Side-chain swaps in a minibinder against a Phycisphaerales ASCH domain-containing protein

Target sequence: MIHVAVVHKQYAELILAGEKTAELRLTKNRIVPFGRVHNNDTVYIKVASGPICAVAKVASIEAHEDLTPAKIRVLRKEVNDVVMGDSAFWNLKRTARYATVVYLKNIKPCDDGPDVSAARAANPRSAWLILER

Starting binder, 75 residues: MDAFMRFLRDPKSREVYSAVFQLLLAERHARGLRPGFSAEERAFVHRELEKHFEEAARDPERFAGLLARRLRRLQ

This is the structural model for those sequences.
């Protein structure tokens, strides 16, 4: 399965530098990518309003549900060494109920990724796209 | 201007950026240090990559080695 994760440029910078090796999605509802990511899936990293710049494979996944602010504080301590979210990110997401932690392996720069135009047209506000090819 | 966005425009620049930073990170890891870079350290490496791009592209290992010594002096 092929994924495209849309990230802010500072996170793409950290991914390309090898510092950020996990991507985290915190949501209020059970939406993508929760329950939809599998080991060895391909993940393309796309900069918001920018290009696809990296590709990786999924090494492992953590799925958390029934999150509370206290559980999110615990999660932050457990994963932020590799997720590398800033304080603004964690504050913005403090009321999330679901978490998907996607650990990445084989992170490489990439200048050729899948065409996302159809998936983006179908879901123009989505920051995580799943492509059936 | 955002230095990282300049590197994103060119596939070769992305490749050199990733290679140099990953070599620097591996050097810190081998020394038992926490692997992250401060904003000041990242800005320094970005400036050196821009200033000496051809040298960095030709031999990323040598270039990263020279930067690693300079970064240790900033710590």

The site on the target takes in helical residues K9, A12, E13, L14, L16 and A17, strand residues V47 and C53, and loop residues G18, E19, P51, I52, M84, I107, P109, C110 and D111. All structures and outcomes here are predictions, with no measured affinity behind them. Each round alters the reference, the best design up to that point, and is compared with it. Swaps always refer to the binder. The first reference is the starting binder, which the model cannot place reliably on the target.

Round 1 is M5Y, which is expected to weaken the complex. An aromatic ring replaces a flexible methionine in the binder's first helix. Neither version settles on the target, so there are no dependable contacts to explain the drop. The swap is discarded.

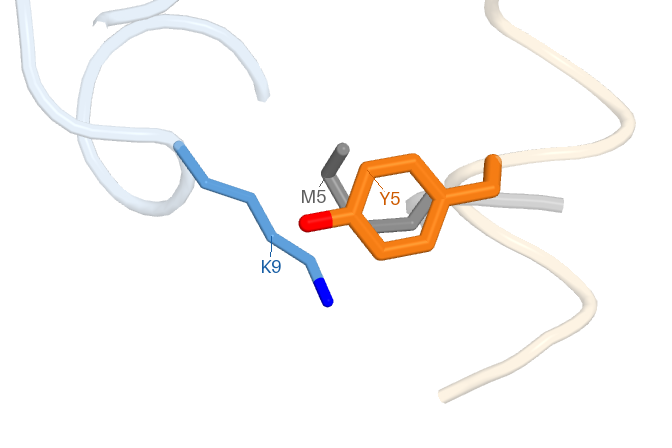
M5Y near target K9, with the old side chain gray, the new one orange and target residues blue, as in all the close-ups. Each close-up shows one of several predicted models, with close polar atoms joined by dashes; the text follows the consensus of the predictions, so the two can differ.

Round 2 is R14N, and the binder is expected to bind less tightly. The second helix trades a long, positive side chain for a short, neutral amide. The binder's position is uncertain before and after, leaving the cause open. R14 stays.

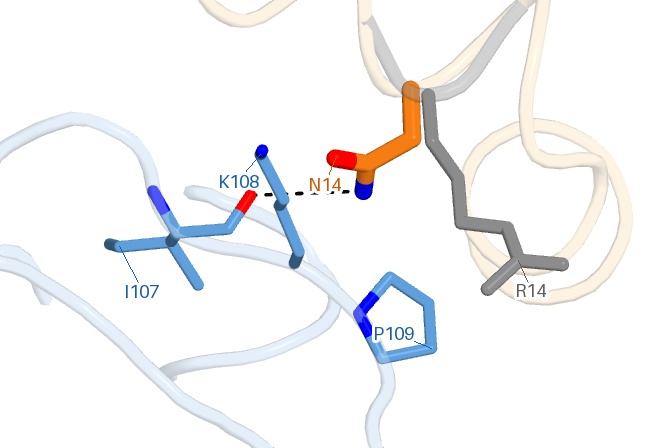
R14N near target I107, K108 and P109, with the old binder laid onto the new pose.

Round 3 is E15Q, which is predicted to strengthen binding. The binder now takes up a well-defined position, with Q15 in its second helix resting against target P109. Glutamine keeps the size of glutamate without the negative charge, which plausibly suits a loop that also carries the acidic target residue D111. The E15Q design becomes the reference.

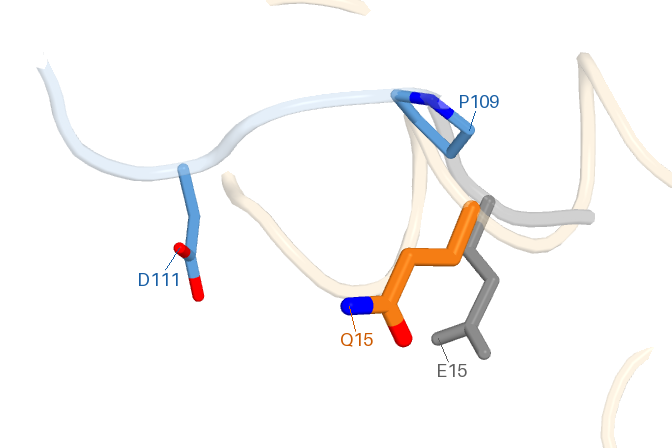
E15Q beside target P109 and D111.

Round 4 is R14M+S18N+F37Y, and in this model the binder appears much worse at binding. In the reference, binder R14 lies against target P51 and hydrogen-bonds to the backbone of target C110. Binder S18 hydrogen-bonds to the backbone of target L16 and touches target L16 and P109, while binder F37, in a loop, bonds through its own backbone to target E19. The variant has no reliable placement. Methionine cannot make arginine's side-chain hydrogen bond, and asparagine may crowd the serine's space, but the effects cannot be separated. The reference stands.

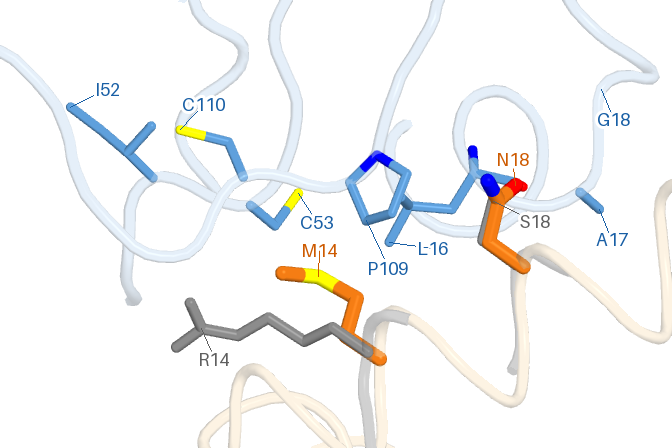
R14M and S18N near target L16, P109 and C110, with the variant laid onto the earlier pose.

Round 5 is P11S+L25Y+F37Y, which is expected to weaken the complex greatly. Binder P11 and L25 sit toward opposite ends of the second helix, the first against target D111 and the second against target G18 and E19. With these two and F37 changed, the model no longer finds a convincing arrangement. Serine may loosen the start of the helix, or the tyrosines may be too bulky around target E19. None is kept.

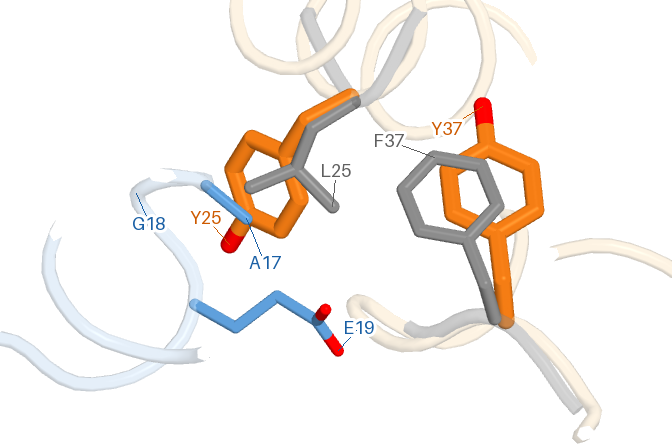
L25Y and F37Y near target A17, G18 and E19, with the variant laid onto the earlier pose.

Round 6 is M5Y+S13F, and the binder is expected to bind much more tightly. Binder M5 lay against target K9 and V47, yet Y5 holds no lasting contact, and position 13 holds none before or after. The interface changes elsewhere. Binder D2 loses its salt bridge to target K9, binder F4 leaves target K9 and A12, and binder F7 gains contact with target A12, E13 and L16. The new rings may reposition the first helix so that F7 covers this partly nonpolar patch. M5Y alone fared worse in round 1, but that was before E15Q, so S13F cannot simply take the credit. Both swaps enter the reference.

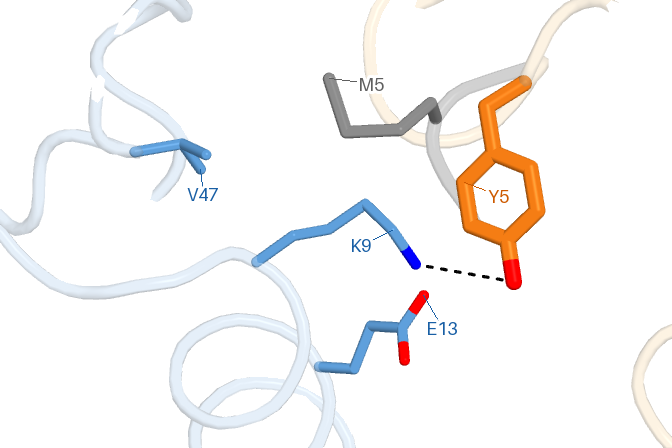
M5Y near target K9, E13 and V47.

Round 7 is F21V+R42Q, which is predicted to weaken binding sharply. In the reference, binder F21 covers target A17, and R42 in the third helix lies along target L14 and forms a salt bridge with target E19. The variant loses its defined position. Valine has less reach than the ring and glutamine has no charge to pair, so either could be responsible. Both are dropped.

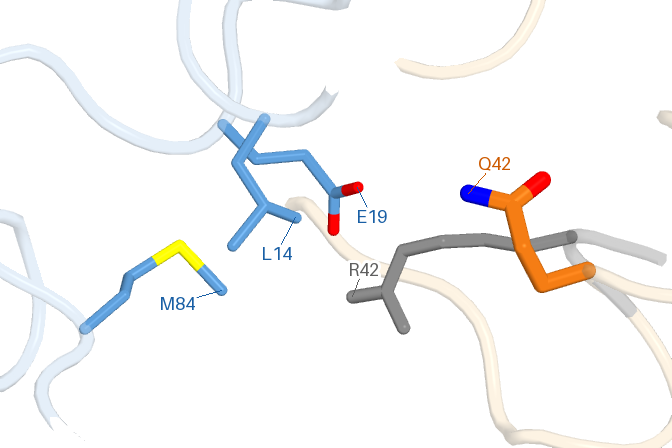
R42Q near target L14, E19 and M84, with the variant laid onto the earlier pose.

Round 8 is R14E+Q22V, and the modelled binder appears far worse at binding. Binder R14 now rests on target L16 and C53 in the reference, and binder Q22 hydrogen-bonds to the backbone of target L16. No dependable pose survives the swaps. Valine has no polar group for that bond, and glutamate brings a shorter, negative side chain into the neighborhood of target D111. The reference is unchanged.

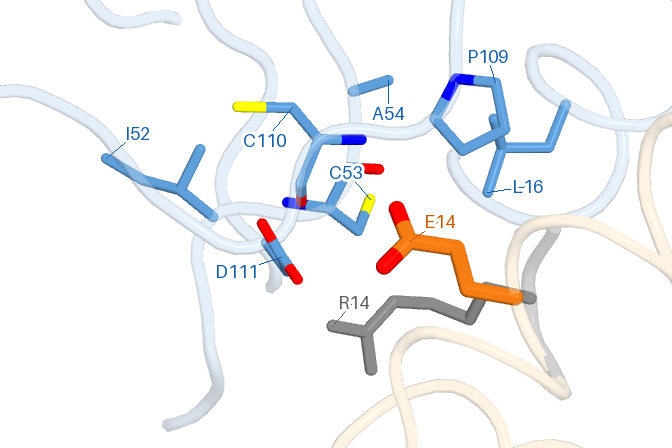
R14E near target L16, C53 and D111, with the variant laid onto the earlier pose.

Round 9 is A39P, which is expected to leave the complex about as stable as before. Neither residue keeps in touch with the target. Position 39 sits at the start of the binder's third helix, where proline is often tolerated because the backbone there needs no helical hydrogen-bond donor. With no clear gain, the reference keeps A39.

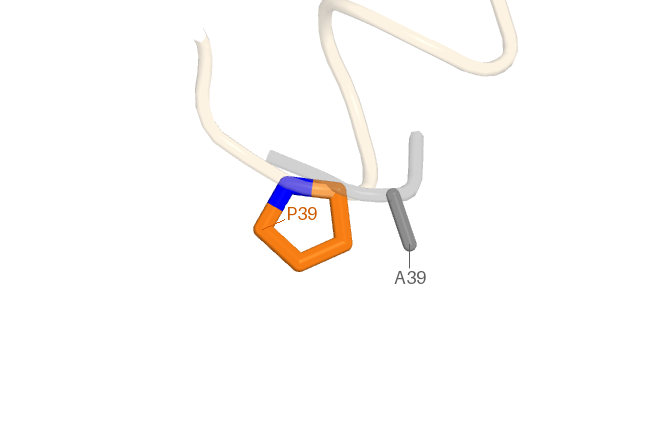
A39P, with no target residue close enough to be drawn.

Round 10 is Y5F+F7Y, and the binder is expected to bind far less tightly. One ring loses a hydroxyl and the other gains one. Binder Y5 has no steady partner on the target, whereas binder F7 nestles among target K9, A12, E13 and L16. The variant cannot be placed with confidence. A hydroxyl may fit poorly in that patch, though an indirect effect of Y5F is also possible. Neither is kept.

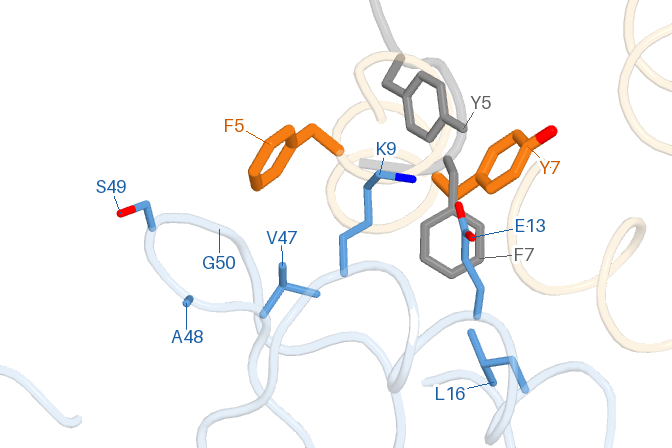
F7Y and Y5F near target K9, E13, L16 and V47, with the variant laid onto the earlier pose.

Round 11 is Y5F+F21Y+P35A, which is predicted to weaken binding severely. Of the three original residues, only binder F21 holds a contact, with target A17, and the variant's position becomes uncertain. The added hydroxyl may be unwelcome there, or losing P35 may slacken the binder's loop. Y5F is shared with round 10 but is not isolated in either. The reference holds.

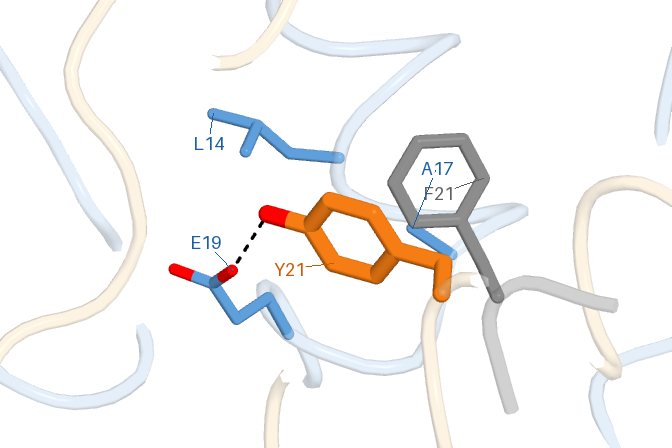
F21Y near target L14, A17 and E19.

Round 12 is F7W+Q15L+L25I, and the binder appears much poorer at binding in this model. The swaps alter binder F7 on the target's helix, Q15 on target P109, and L25 on target G18 and E19, and no firm placement remains. Tryptophan may be too large, leucine removes a polar amide, and isoleucine branches close to the helical backbone. Any of these could contribute, and all are discarded.

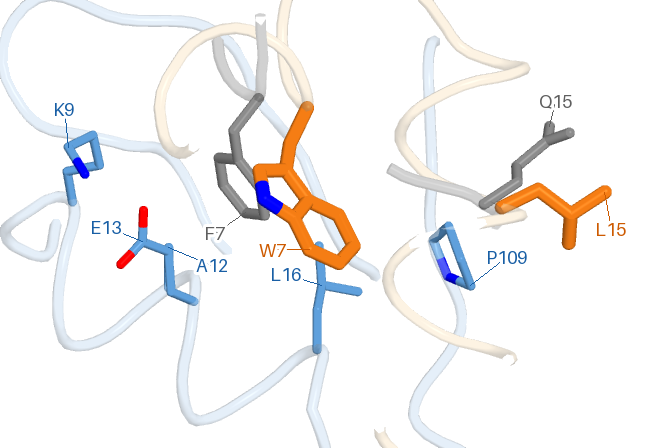
F7W and Q15L near target K9, A12, E13, L16 and P109, with the variant laid onto the earlier pose.

Round 13 is Y17F+F37I+R42H, which is expected to weaken the complex substantially. Binder Y17 lies across target E13, L16 and A17, while binder F37 and R42 both engage target E19. The variant has no trustworthy pose. Histidine is shorter than arginine and mostly neutral, so it probably cannot maintain the salt bridge, but the changes to the two rings may matter too. The reference stays.

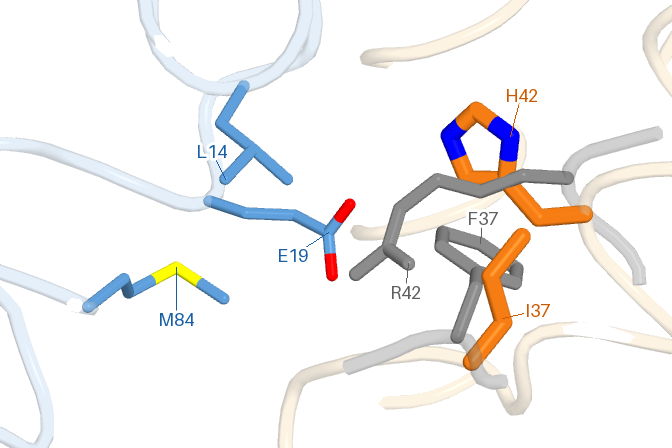
R42H and F37I near target L14, E19 and M84, with the variant laid onto the earlier pose.

Round 14 is F4E+A39P+H46N, and the binder is expected to bind more tightly. Binder F4 had no lasting contact, whereas E4 rests against target K9. An acid beside a lysine is a reasonable match, although the model shows packing and no salt bridge. P39 stays clear of the target, and N46 gives up the faint contact of H46 with target E13. A39P alone made little difference in round 9, which points toward the other two swaps. All three join the reference.

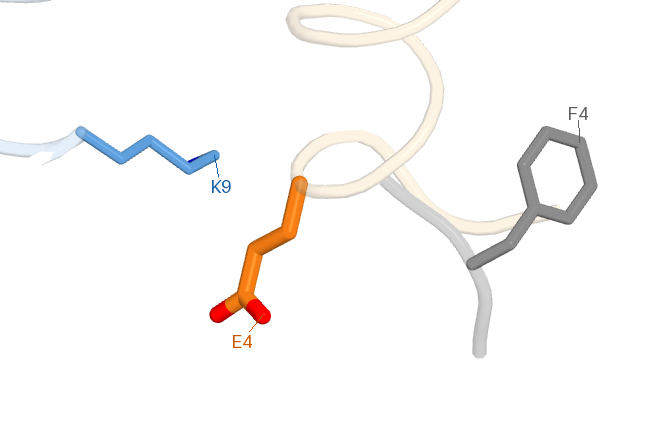
F4E beside target K9, with the old binder laid onto the new pose.

Round 15 is E4F, which is predicted to weaken binding markedly. Restoring the phenylalanine replaces the glutamate that lay against target K9, and the binder no longer has a settled position. This single swap shows that the prediction depends on E4 in the present sequence, perhaps through its attraction to the lysine. Earlier designs did settle with F4, so the dependence is a matter of context. E4 is retained.

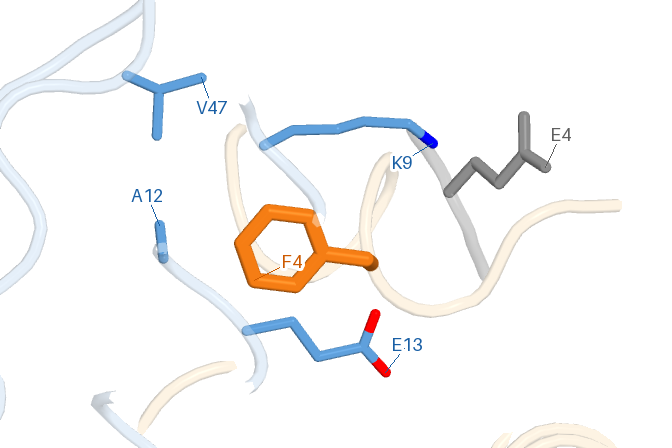
E4F near target K9, A12, E13 and V47.

Round 16 is E4D+R14M+S18A, and the model makes the binder far worse at binding. Aspartate keeps the charge of binder E4 but has less reach toward target K9. Methionine removes the charge of binder R14, which lay on target L16 and C53, and alanine lacks the hydroxyl that binder S18 offers the backbone of target L16. The pose becomes unreliable, with no way to apportion the loss. The swaps are set aside.

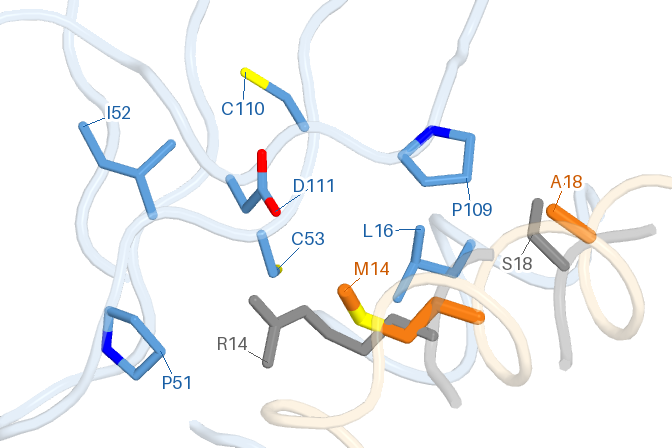
R14M and S18A near target L16, C53, P109 and D111.

Round 17 is S18I+F21V+R42Y, which is expected to leave a much weaker complex. Isoleucine puts a bulky nonpolar group where binder S18 bonded to the backbone of target L16. Valine shrinks the cover over target A17, and tyrosine cannot form the salt bridge to target E19. The model finds no consistent placement, plausibly for several of these reasons together. The reference carries on.

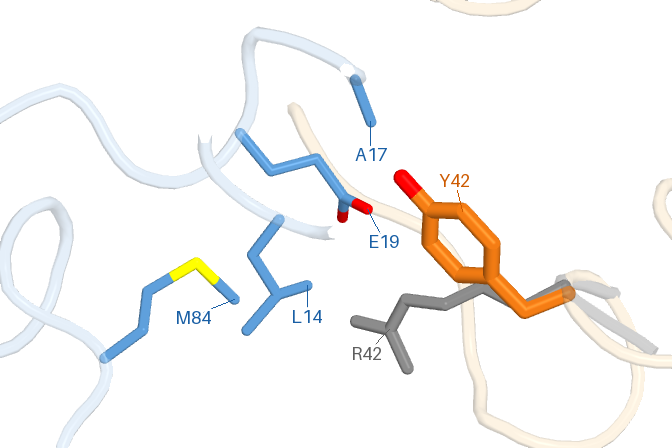
R42Y near target L14, A17, E19 and M84, with the variant laid onto the earlier pose.

Round 18 is E4I+L25Q+F37V, and the binder is expected to bind much less tightly. It keeps a defined position, so the changes can be followed. Binder I4 only grazes target K9. Binder Q25 touches target E19 and gains a hydrogen bond to it, but lacks the contact of L25 with target G18. Binder V37 just brushes target E19, without the backbone hydrogen bond of F37, and binder R42 comes away from target L14. One new hydrogen bond apparently does not repay the contacts lost. None of the swaps is kept.

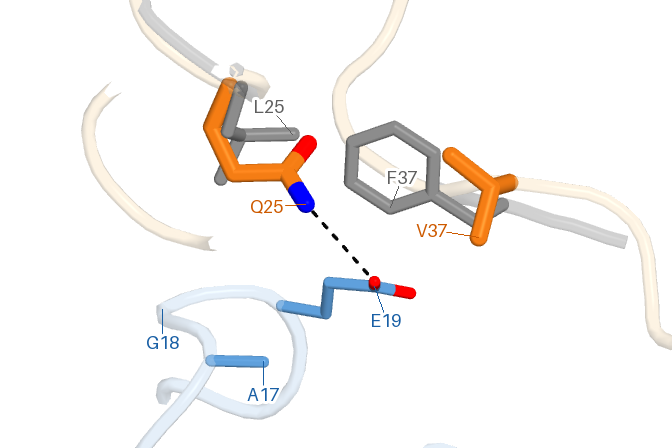
L25Q and F37V near target A17, G18 and E19.

Round 19 is Y17Q+Q22F, which is predicted to weaken binding drastically. In the reference, binder Y17 hydrogen-bonds to the backbone of target E13 and covers target E13, L16 and A17, while binder Q22 bonds to the backbone of target L16. The variant's placement is uncertain. Glutamine lacks the broad face of the ring and phenylalanine cannot supply the amide's hydrogen bond, so both are plausible causes. The reference stands.

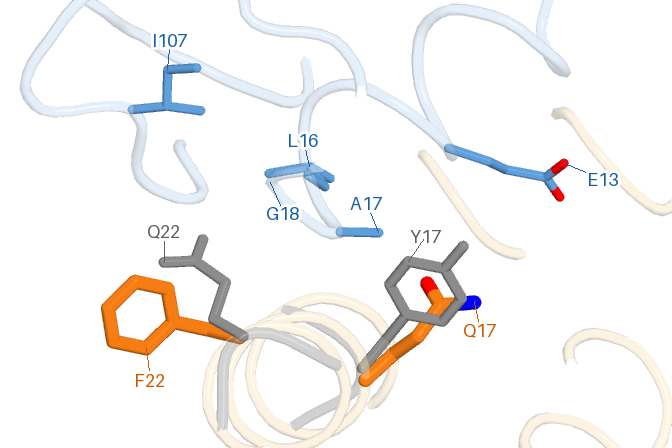
Q22F and Y17Q near target E13, L16, A17 and G18, with the variant laid onto the earlier pose.

The best design overall comes from round 14 and carries F4E+M5Y+S13F+E15Q+A39P+H46N. It has a confidently modelled interface and is predicted to bind far better than the starting binder.

Its sequence is: MDAEYRFLRDPKFRQVYSAVFQLLLAERHARGLRPGFSPEERAFVNRELEKHFEEAARDPERFAGLLARRLRRLQ

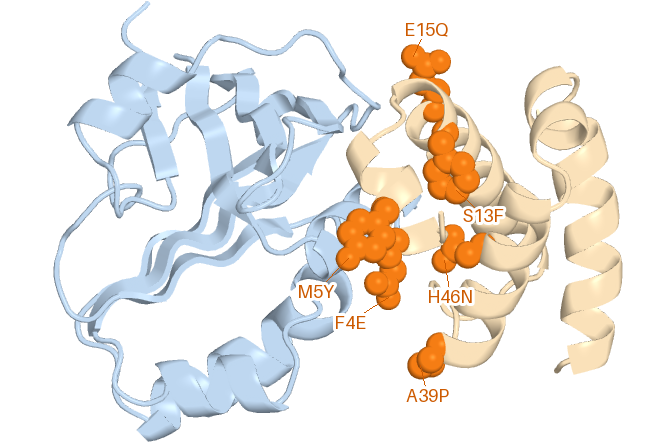
The whole final complex, with the target pale blue, the binder pale orange and the side chains that differ from the start as orange spheres.

The predictions favor a binder that covers the target's helix from K9 to A17 with rings and nonpolar side chains. Binder F7 spans target K9, A12, E13 and L16, binder Y17 and F21 meet over target A17, and binder L8 lies against target K9 and V47. Polar groups tie this cover to the target's backbone, with the small S18 and the longer Q22 bonding to target L16, and Y17 to target E13.

Around that center, the predictions favor glutamate at binder position 4 beside target K9, and neutral glutamine at position 15 against target P109. Single swaps support both choices. Binder P11 meets target D111, and the long R14 reaches target L16 and C53. Target E19 is held by binder L25, F37 and the positively charged R42. Binder Y5 and F13 are favored as a pair despite having no steady contact of their own.

The changes to avoid, by these predictions, are an acid at binder position 15, loss of arginine at 14 or 42, loss of the hydrogen-bonding groups at 17, 18 or 22, and reshaping of the side chains at 7, 21, 25 or 37, even conservatively. Most of these changes came in groups, so the warnings apply more firmly to the combinations than to any one residue.